The target is a DUF4276 family protein from Planctomycetota: MSRVLALVEGQTEQAFVKQVLAPELSARGVFLTAALIGKPGRKGGIRPYEIVRGDILRLLKQDRQQFCTTMLDYYGLPAGWPGKAGGRGSPSSLAEHIEQAMRDDVAAAMGEGFTPTRFIPYIQMHEFEALLFSDPGVLAGVLDVPGLAETLQGIIAQCGEPERIDDSPEGAPSKRISQHSRRYNKVVHGTIAAQRIGLTRMRDRCPHFAAWLGGLGHLGSAAPG

The starting design is a 63-residue minibinder: MSRKGKLTEEEEDEAYDEMNDIFYEVVFKMADKKPKPLTEEDFRALLAVFNYLFDQFIEEVER

Modelled complex:
Amino acid sequence: MSRVLALVEGQTEQAFVKQVLAPELSARGVFLTAALIGKPGRKGGIRPYEIVRGDILRLLKQDRQQFCTTMLDYYGLPAGWPGKAGGRGSPSSLAEHIEQAMRDDVAAAMGEGFTPTRFIPYIQMHEFEALLFSDPGVLAGVLDVPGLAETLQGIIAQCGEPERIDDSPEGAPSKRISQHSRRYNKVVHGTIAAQRIGLTRMRDRCPHFAAWLGGLGHLGSAAPG
Amino acid sequence: MSRKGKLTEEEEDEAYDEMNDIFYEVVFKMADKKPKPLTEEDFRALLAVFNYLFDQFIEEVER
């Protein structure tokens, strides 16, 4: 039985953790909860690494039996974020470069006696909404927009897989959705779509996400000692 | 908030996102006190309420 706290950027990820991830992981003895980065009431859009780092260190120090993970969108990370510069290759390689830099920094800051495996950084390539492209037909059905399924399928055919949808001329995953559905509400529609698509389909289509979810699930098998 | 001129599309989108985040922050704090998770019907009802409030807010700001 393992307790894991996910630091997330916003209400969409908070809902995703609570409504979709936590039930699945609970069956494996992993109790995942979400906390928003920073103080209550702070506006989104500015999340310097120092703020997130401070929250990570505080949480790891407050409870030595708890694991800490993140769910942070690659889109919008400041250029100075550890490991963002100099990364290249696949979505997984870009994310892993950042995640390793974060692991190194947190381990150095925590010092001797820290068990590095208690910190599991995760960067979502390129936004949360990429996961919703795992099933364009379901997503289009939730938004109830005629012709949207074909449009979203075309985006996937062009990009190859959901985690490759980036800041190209067609825009980020969320921008691609909102361009065709002005009433897209990222919290409500994102949560409903994620629930209907389901984790099996998301794992099949999103390798970096699948690796993260699998790693979290294994924490229940490793039973803390 | 300005009570005179119209918001630009960018300003309106930013307001929508900020108000949506605050609204669901409160919703989830209250929902965490309940044993039963929110259903899809609950989310759609909350969406309708939020969109109504947001539309009233924009109408007031642009009056």

The site is largely helical. The target's Ala15, Val187, Val188 and Ile192 offer a nonpolar surface, bordered by Gln11, Gln19, Asn185 and the positive charges of Lys18, Arg182, Arg183 and Arg196. The binder meets it with two helices and their connecting loop. Its Tyr24, Phe28, Phe43 and Leu47 pack against the nonpolar surface, while acidic side chains form salt bridges around the edge.

All structures and binding effects described here are inferred by computation, not observed in experiments. Each trial makes substitutions in the template, the best design so far, and is compared with it.

Trial 1 makes E25K and F28Y in the first helix, and computed binding goes down. The binder's Phe28 packs against the target's Gln11, Gln14, Ala15 and Val187, but tyrosine keeps only Ala15. The added hydroxyl may fit poorly there, a cost that Lys25's closer contact with the target's Gln11 apparently does not repay. The starting design remains the template.

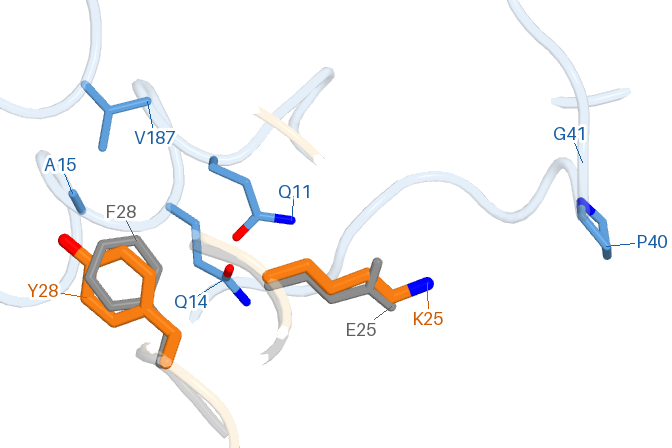
F28Y and E25K near the target's Gln11, Gln14, Ala15 and Val187, with old side chains gray, new ones orange and target residues blue. Only one of the repeated predictions is pictured each time, with dashes for its possible hydrogen bonds; the discussion ignores those that don't recur across predictions.

Trial 2 combines E9R and R44Y, and the modelled interface improves. In the second helix, Tyr44 gives up arginine's hydrogen bond to the backbone of the target's Val142 but still packs on Ile192. It also removes a positive charge beside the target's Arg196, which plausibly helps. The binder's Arg9 trades a salt bridge with the target's Arg182 for packing against it, despite their like charges, and the binder's Asp21 gains a salt bridge to the target's Lys186. Both substitutions enter the template.

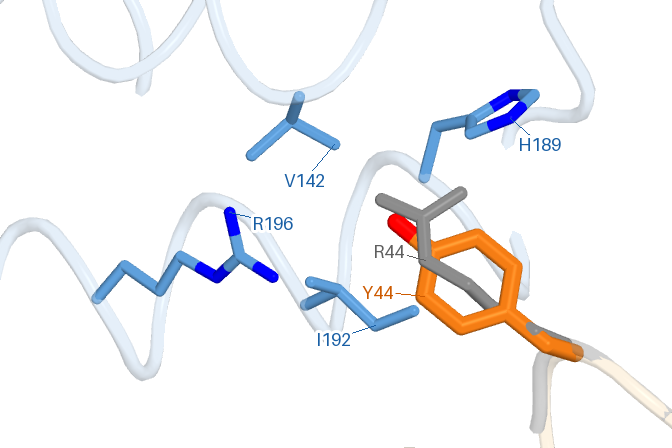
R44Y with the target's Val142, His189, Ile192 and Arg196.

With I22V and P37L, trial 3 is predicted to bind much more weakly. No reliable binding pose emerges. In the template, Ile22 has no lasting target contact and the loop residue Pro37 only grazes the target's Gln19, so the contacts leave this result unexplained. Neither substitution is kept.

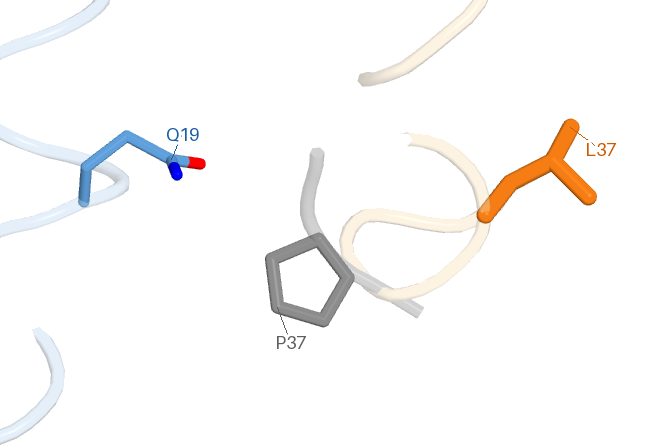
P37L beside the target's Gln19, with the variant overlaid on the template's pose.

Trial 4 joins P37L with L47F and F50K, and computed binding goes down sharply. The model cannot place this variant with confidence. The binder's Leu47 normally rests on the target's Asn185 and Val188, while its Phe50 just brushes Asn185. Extra bulk at 47 or a charge at 50 might disturb the second helix's packing, but the causes cannot be separated. The template stands.

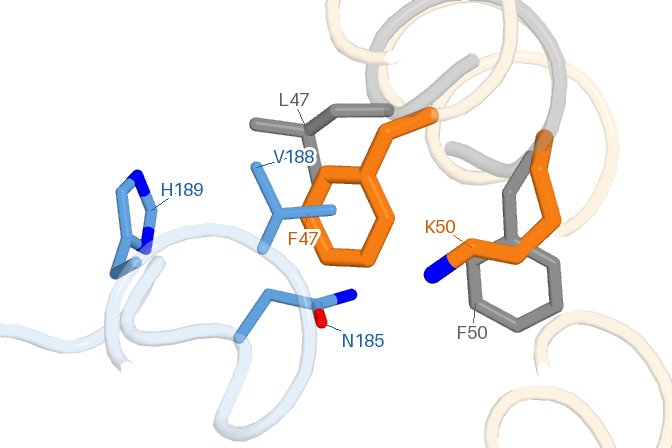
L47F and F50K near the target's Asn185, Val188 and His189, with the variant overlaid on the template's pose.

In trial 5, E25I, E40M and Y44M make the modelled interface deteriorate badly, leaving no dependable pose. The binder's Glu25 hardly reaches the target, but its Glu40 and Tyr44 both cover the target's Ile192, and Glu40 pairs with Arg196. Methionine supplies neither the charge nor the ring, which may loosen this end of the helix. The variant is dropped.

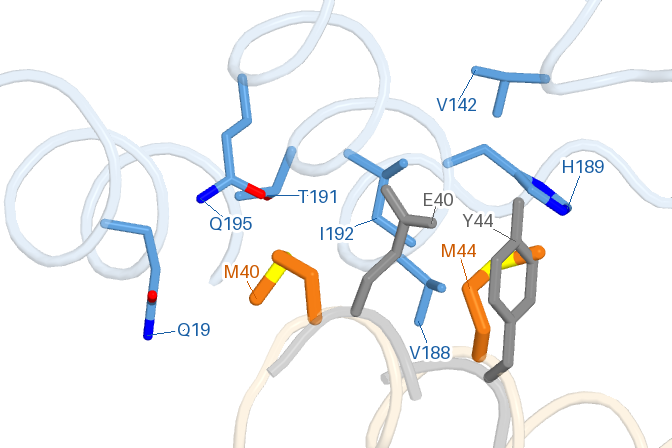
E40M and Y44M with the target's Val142, Val188, His189, Ile192 and Gln195.

Trial 6 brings R3K, Y24F, A48P and V49I, and computed binding goes up. Only position 24 contacts the target steadily, and phenylalanine keeps tyrosine's packing on the target's Gln11, Val187 and Val188. Shedding a hydroxyl may suit those valines. Elsewhere, the binder's Arg9 gains a hydrogen bond to the backbone of the target's Ser178, and the binder's Tyr16 packs on the target's Asn185. The contacts do not reveal what the other substitutions contribute, including the proline, usually awkward within a helix. All four are carried forward.

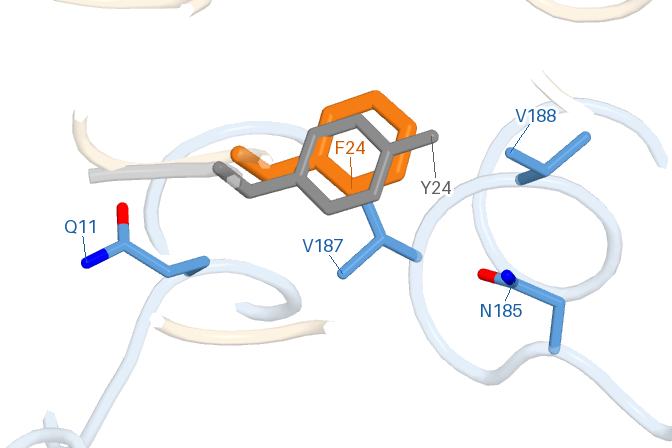
Y24F with the target's Gln11, Asn185, Val187 and Val188.

Trial 7, with P35G, P37L and L46Y, is predicted to bind more tightly. Leu37 reaches from the binder's loop to pack on the target's Lys18 and Gln19, while Gly35 and Tyr46 make no steady target contact. The binder's Asp17 takes over from Asp21 in pairing with the target's Lys186, and Asp21 now packs on the target's Gln11 and hydrogen-bonds to its backbone. Given trials 3 and 4, the effect of P37L seems to depend on context; glycine may free the loop to position the leucine. This variant becomes the template.

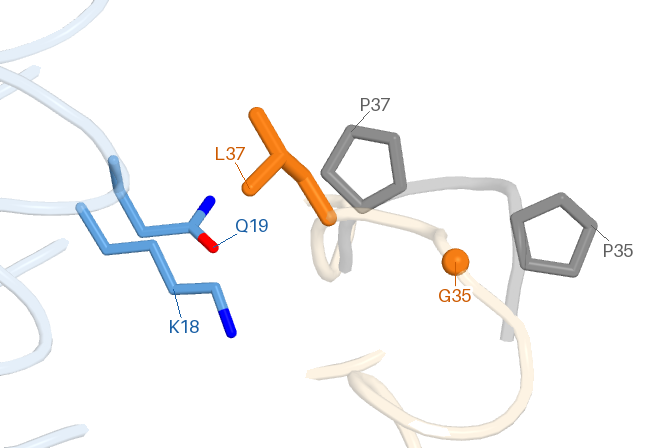
P37L and P35G beside the target's Lys18 and Gln19.

Trial 8 makes E12K, F28L, L47F and F54N, and the modelled interface deteriorates greatly. The binder's Lys12 cannot reproduce glutamate's salt bridge to the target's Arg182, and the nearby Arg9 loses its hydrogen bond and packing too. Leu28 keeps the target's Ala15 but lets go of Gln11 and Val187, and Asn54 loses a faint contact with the target's Arg183. These losses probably outweigh Phe47's added reach to the target's His189. Nothing is retained.

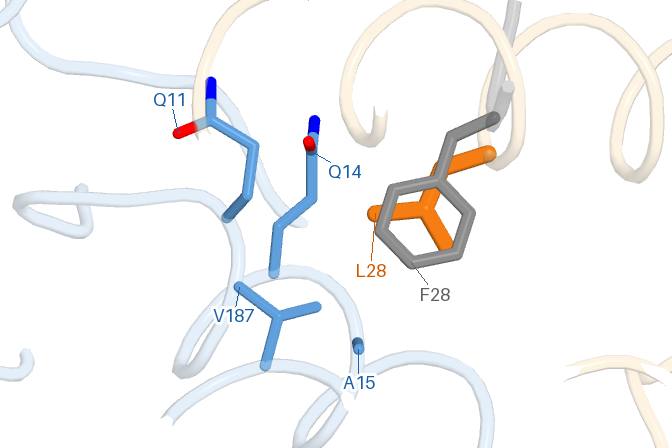
F28L with the target's Gln11, Gln14, Ala15 and Val187.

Computed binding for trial 9, which carries E12Q, F24H and L47M, goes down steeply. No credible pose is found. Glutamine removes the charge that pairs with the target's Arg182, histidine brings polarity to the position facing the target's Val187 and Val188, and methionine replaces a well-seated leucine with a more flexible chain. Any of these could contribute, and the template is unchanged.

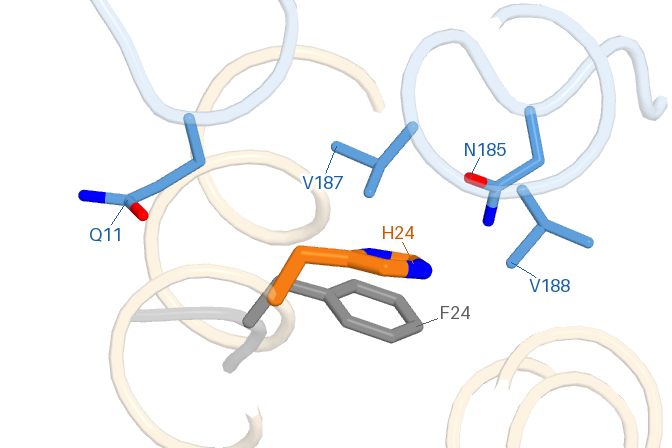
F24H near the target's Gln11, Asn185, Val187 and Val188, with the variant overlaid on the template's pose.

Trial 10 puts R9P, Y16F, E25L and F28H in the first helix and is predicted to bind more weakly. Pro9 loses arginine's contacts with the target's Ser178 and Arg182. Without a hydroxyl, Phe16 no longer hydrogen-bonds to the target's Asn185 and only skims the surface. Leu25 loosens the contact with the target's Gln11. His28 hydrogen-bonds to that glutamine but gives up the packing on the target's Ala15 and Val187, probably a poor exchange. The variant is set aside.

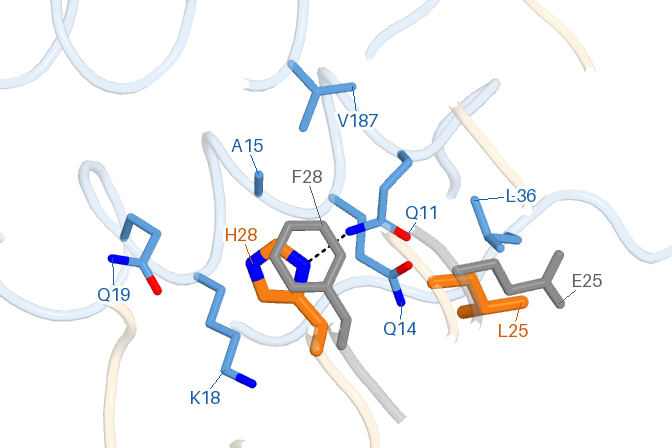
F28H and E25L with the target's Gln11, Gln14, Ala15, Lys18, Gln19 and Val187.

With R9E, D17E and K34R in trial 11, computed binding goes down. The restored Glu9 does not recover its original salt bridge to the target's Arg182, and arginine's contacts are lost. Glu17 keeps aspartate's charge yet no longer engages the target's Lys186, suggesting that side-chain length matters as well. Position 34 has no steady target contact either way. The template stays.

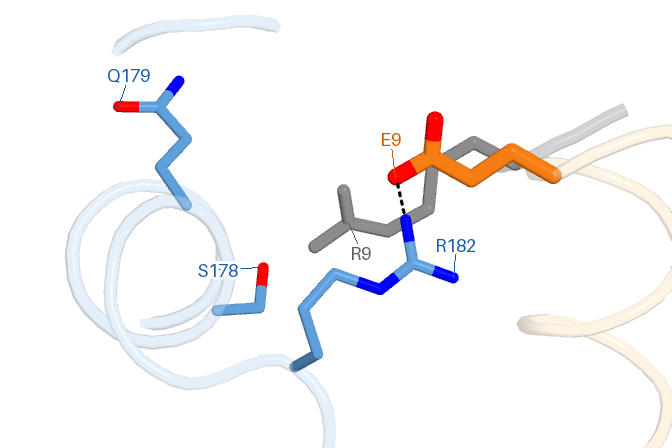
R9E with the target's Ser178, Gln179 and Arg182.

Trial 12 introduces Y16S, D17G, E40Y and F43M, and the modelled interface deteriorates severely. The binder shifts on the target. Ser16 and Gly17 lose the bonds to the target's Asn185 and Lys186, and the binder's Asn20 and Asp21 lose their hydrogen bonds too. Met43 keeps only the target's Val188, while Tyr40 spreads over much of phenylalanine's former patch. The binder's Glu41 and Asp13 form new salt bridges to the target's Arg196 and Arg183, respectively, apparently without compensating. None of the substitutions is adopted.

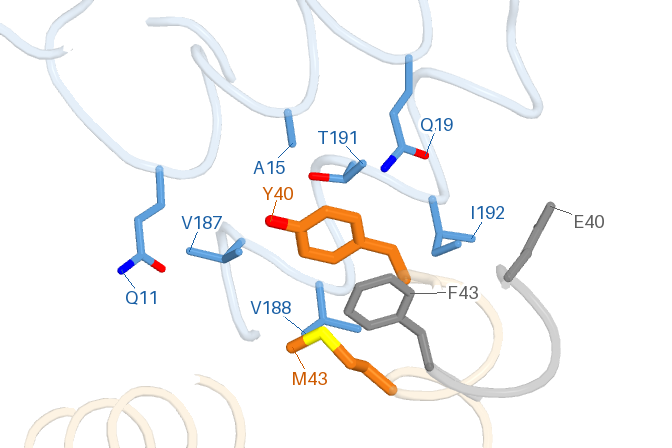
E40Y and F43M near the target's Ala15, Gln19, Val187, Val188, Thr191 and Ile192, with the template overlaid on the new pose.

Trial 13 carries E10D, E25P, F43Q and F50I and is predicted to bind far more weakly. The binder's Phe43 spans the target's Gln19, Val188, Thr191 and Ile192, whereas the smaller, polar glutamine holds only Ile192. That loss likely outweighs Asp10's new salt bridge to the target's Lys175. Pro25 and Ile50 preserve their predecessors' contacts, though proline may strain the first helix. The template is retained.

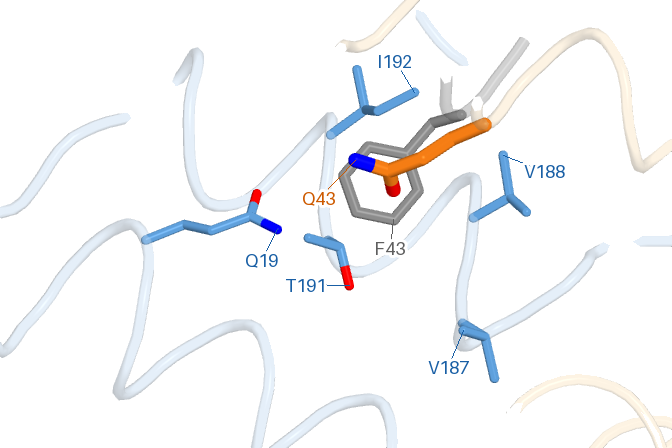
F43Q with the target's Gln19, Val187, Val188, Thr191 and Ile192.

In trial 14, Y16L, L38Y and D55T send computed binding down sharply. The pose becomes uncertain. Leu16 cannot offer tyrosine's hydrogen bond to the target's Asn185, nor Thr55 aspartate's salt bridge to the target's Arg183. The binder's Leu38 bonds to the target's Gln19 through its backbone, so a bulkier side chain might interfere by reshaping the loop. The variant is discarded.

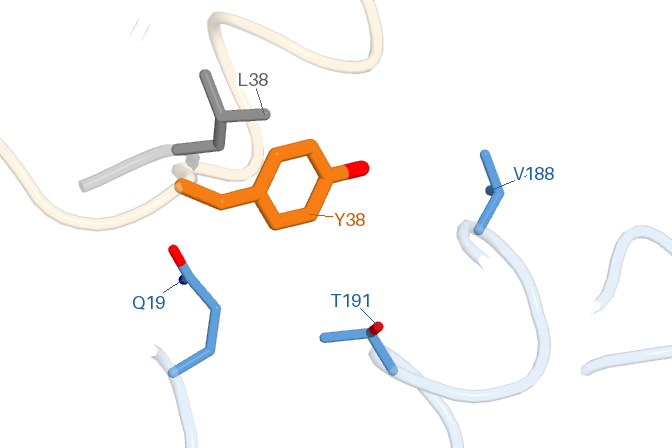
L38Y near the target's Gln19, Val188 and Thr191, with the variant overlaid on the template's pose.

Trial 15 makes L37E, E40Q and N51D, and the modelled interface deteriorates. Glu37 still packs on the target's Lys18, but forms no salt bridge and loses Gln19. Gln40 stays on the target's Ile192 and replaces the salt bridge with hydrogen bonds to Gln195 and Arg196, perhaps a weaker arrangement. Asp51 barely reaches the target's Arg183, and the binder's Asp17 disengages from the target's Lys186. The template holds.

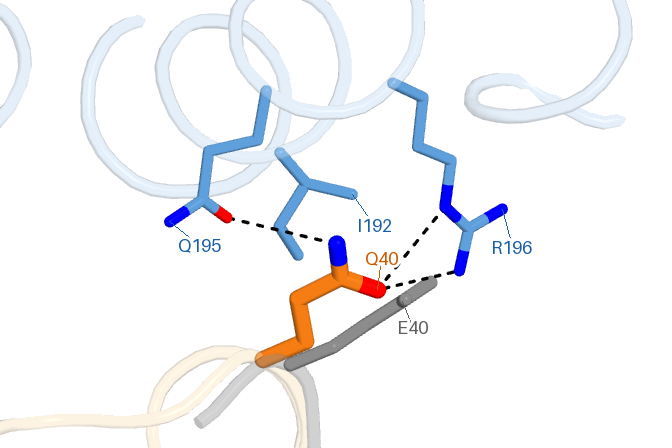
E40Q with the target's Ile192, Gln195 and Arg196.

Trial 16, combining F28Y, D32S, F43Y and L47K, is predicted to bind much more weakly. The model finds no convincing placement. Hydroxyls at 28 and 43 and a charge at 47 all add polarity to the binder's nonpolar face, where burying it is likely costly. Ser32 also removes the charge that pairs with the target's Lys18. These substitutions are not kept.

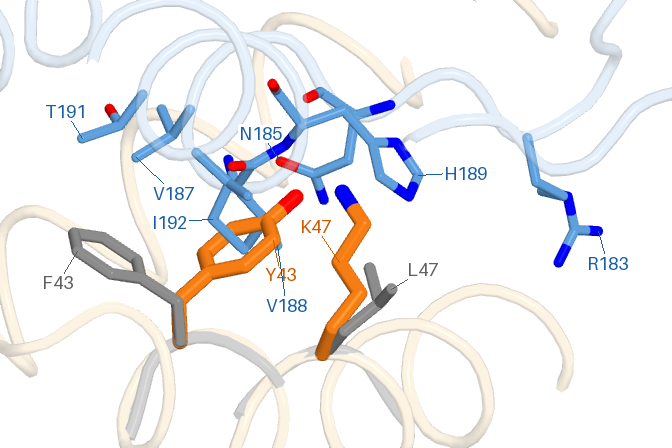
F43Y and L47K near the target's Asn185, Val187, Val188, His189, Thr191 and Ile192, with the variant overlaid on the template's pose.

With E12Y, L38F and F43R in trial 17, computed binding goes down heavily. No trustworthy pose results. Arg43 would bring a charge to the target's Val188 and Ile192, Tyr12 cannot form a salt bridge with the target's Arg182, and Phe38 may crowd the binder's loop. Their separate effects are unknown, and the template is left as it is.

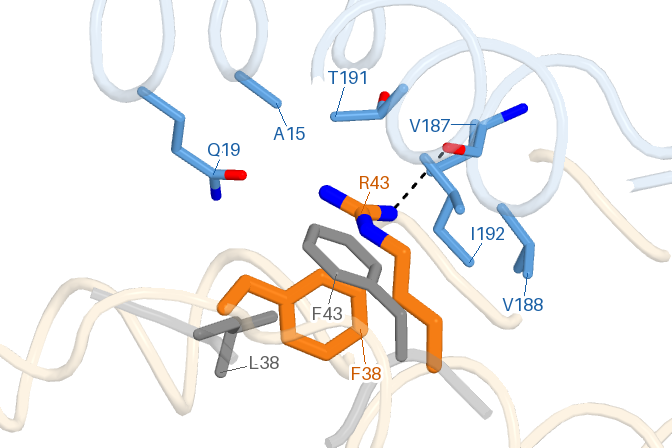
F43R and L38F with the target's Ala15, Gln19, Val187, Val188, Thr191 and Ile192.

The best design is the template from trial 7, which carries R3K, E9R, Y24F, P35G, P37L, R44Y, L46Y, A48P and V49I. Its interface is modelled with confidence, and it is predicted to bind far more tightly than the starting design.

Its sequence is: MSKKGKLTREEEDEAYDEMNDIFFEVVFKMADKKGKLLTEEDFYAYLPIFNYLFDQFIEEVER

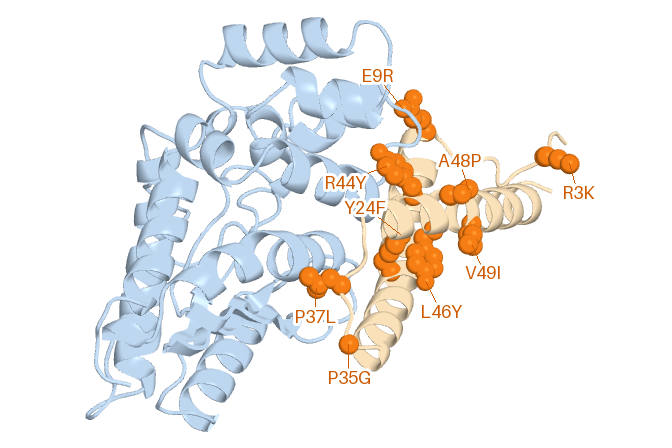
The whole final complex, with the target pale blue, the binder pale orange and side chains that differ from the start as orange spheres.

Because every trial changes several residues, preferences at single positions remain inferences. The predictions favor a nonpolar center on the binder: Phe24, Phe28, Phe43 and Leu47 over the target's Ala15, Val187, Val188 and Ile192. The binder's Tyr44 extends this cover on the target's Ile192, and its Leu37, accompanied by Gly35, adds packing on the target's Lys18 and Gln19.

Around that center, they favor well-placed acids: the binder's Glu12, Asp17, Asp32, Glu40 and Asp55 pair with the target's Arg182, Lys186, Lys18, Arg196 and Arg183, respectively. Hydrogen bonds complete the rim, from the binder's Tyr16 and Asn20 to the target's Asn185, from its Asp21 to the target's Gln11 backbone, and from its Leu38 backbone to the target's Gln19. Charge alone is an incomplete guide, since the best design has arginine at position 9, beside the target's Arg182.

The changes to avoid, on these predictions, are smaller or more polar side chains at binder positions 28 and 43, polar ones at 24 and 47, bulky rings at 38, loss of the hydroxyl-bearing ring at 16, and removal of the paired acids, even when a new contact appears elsewhere.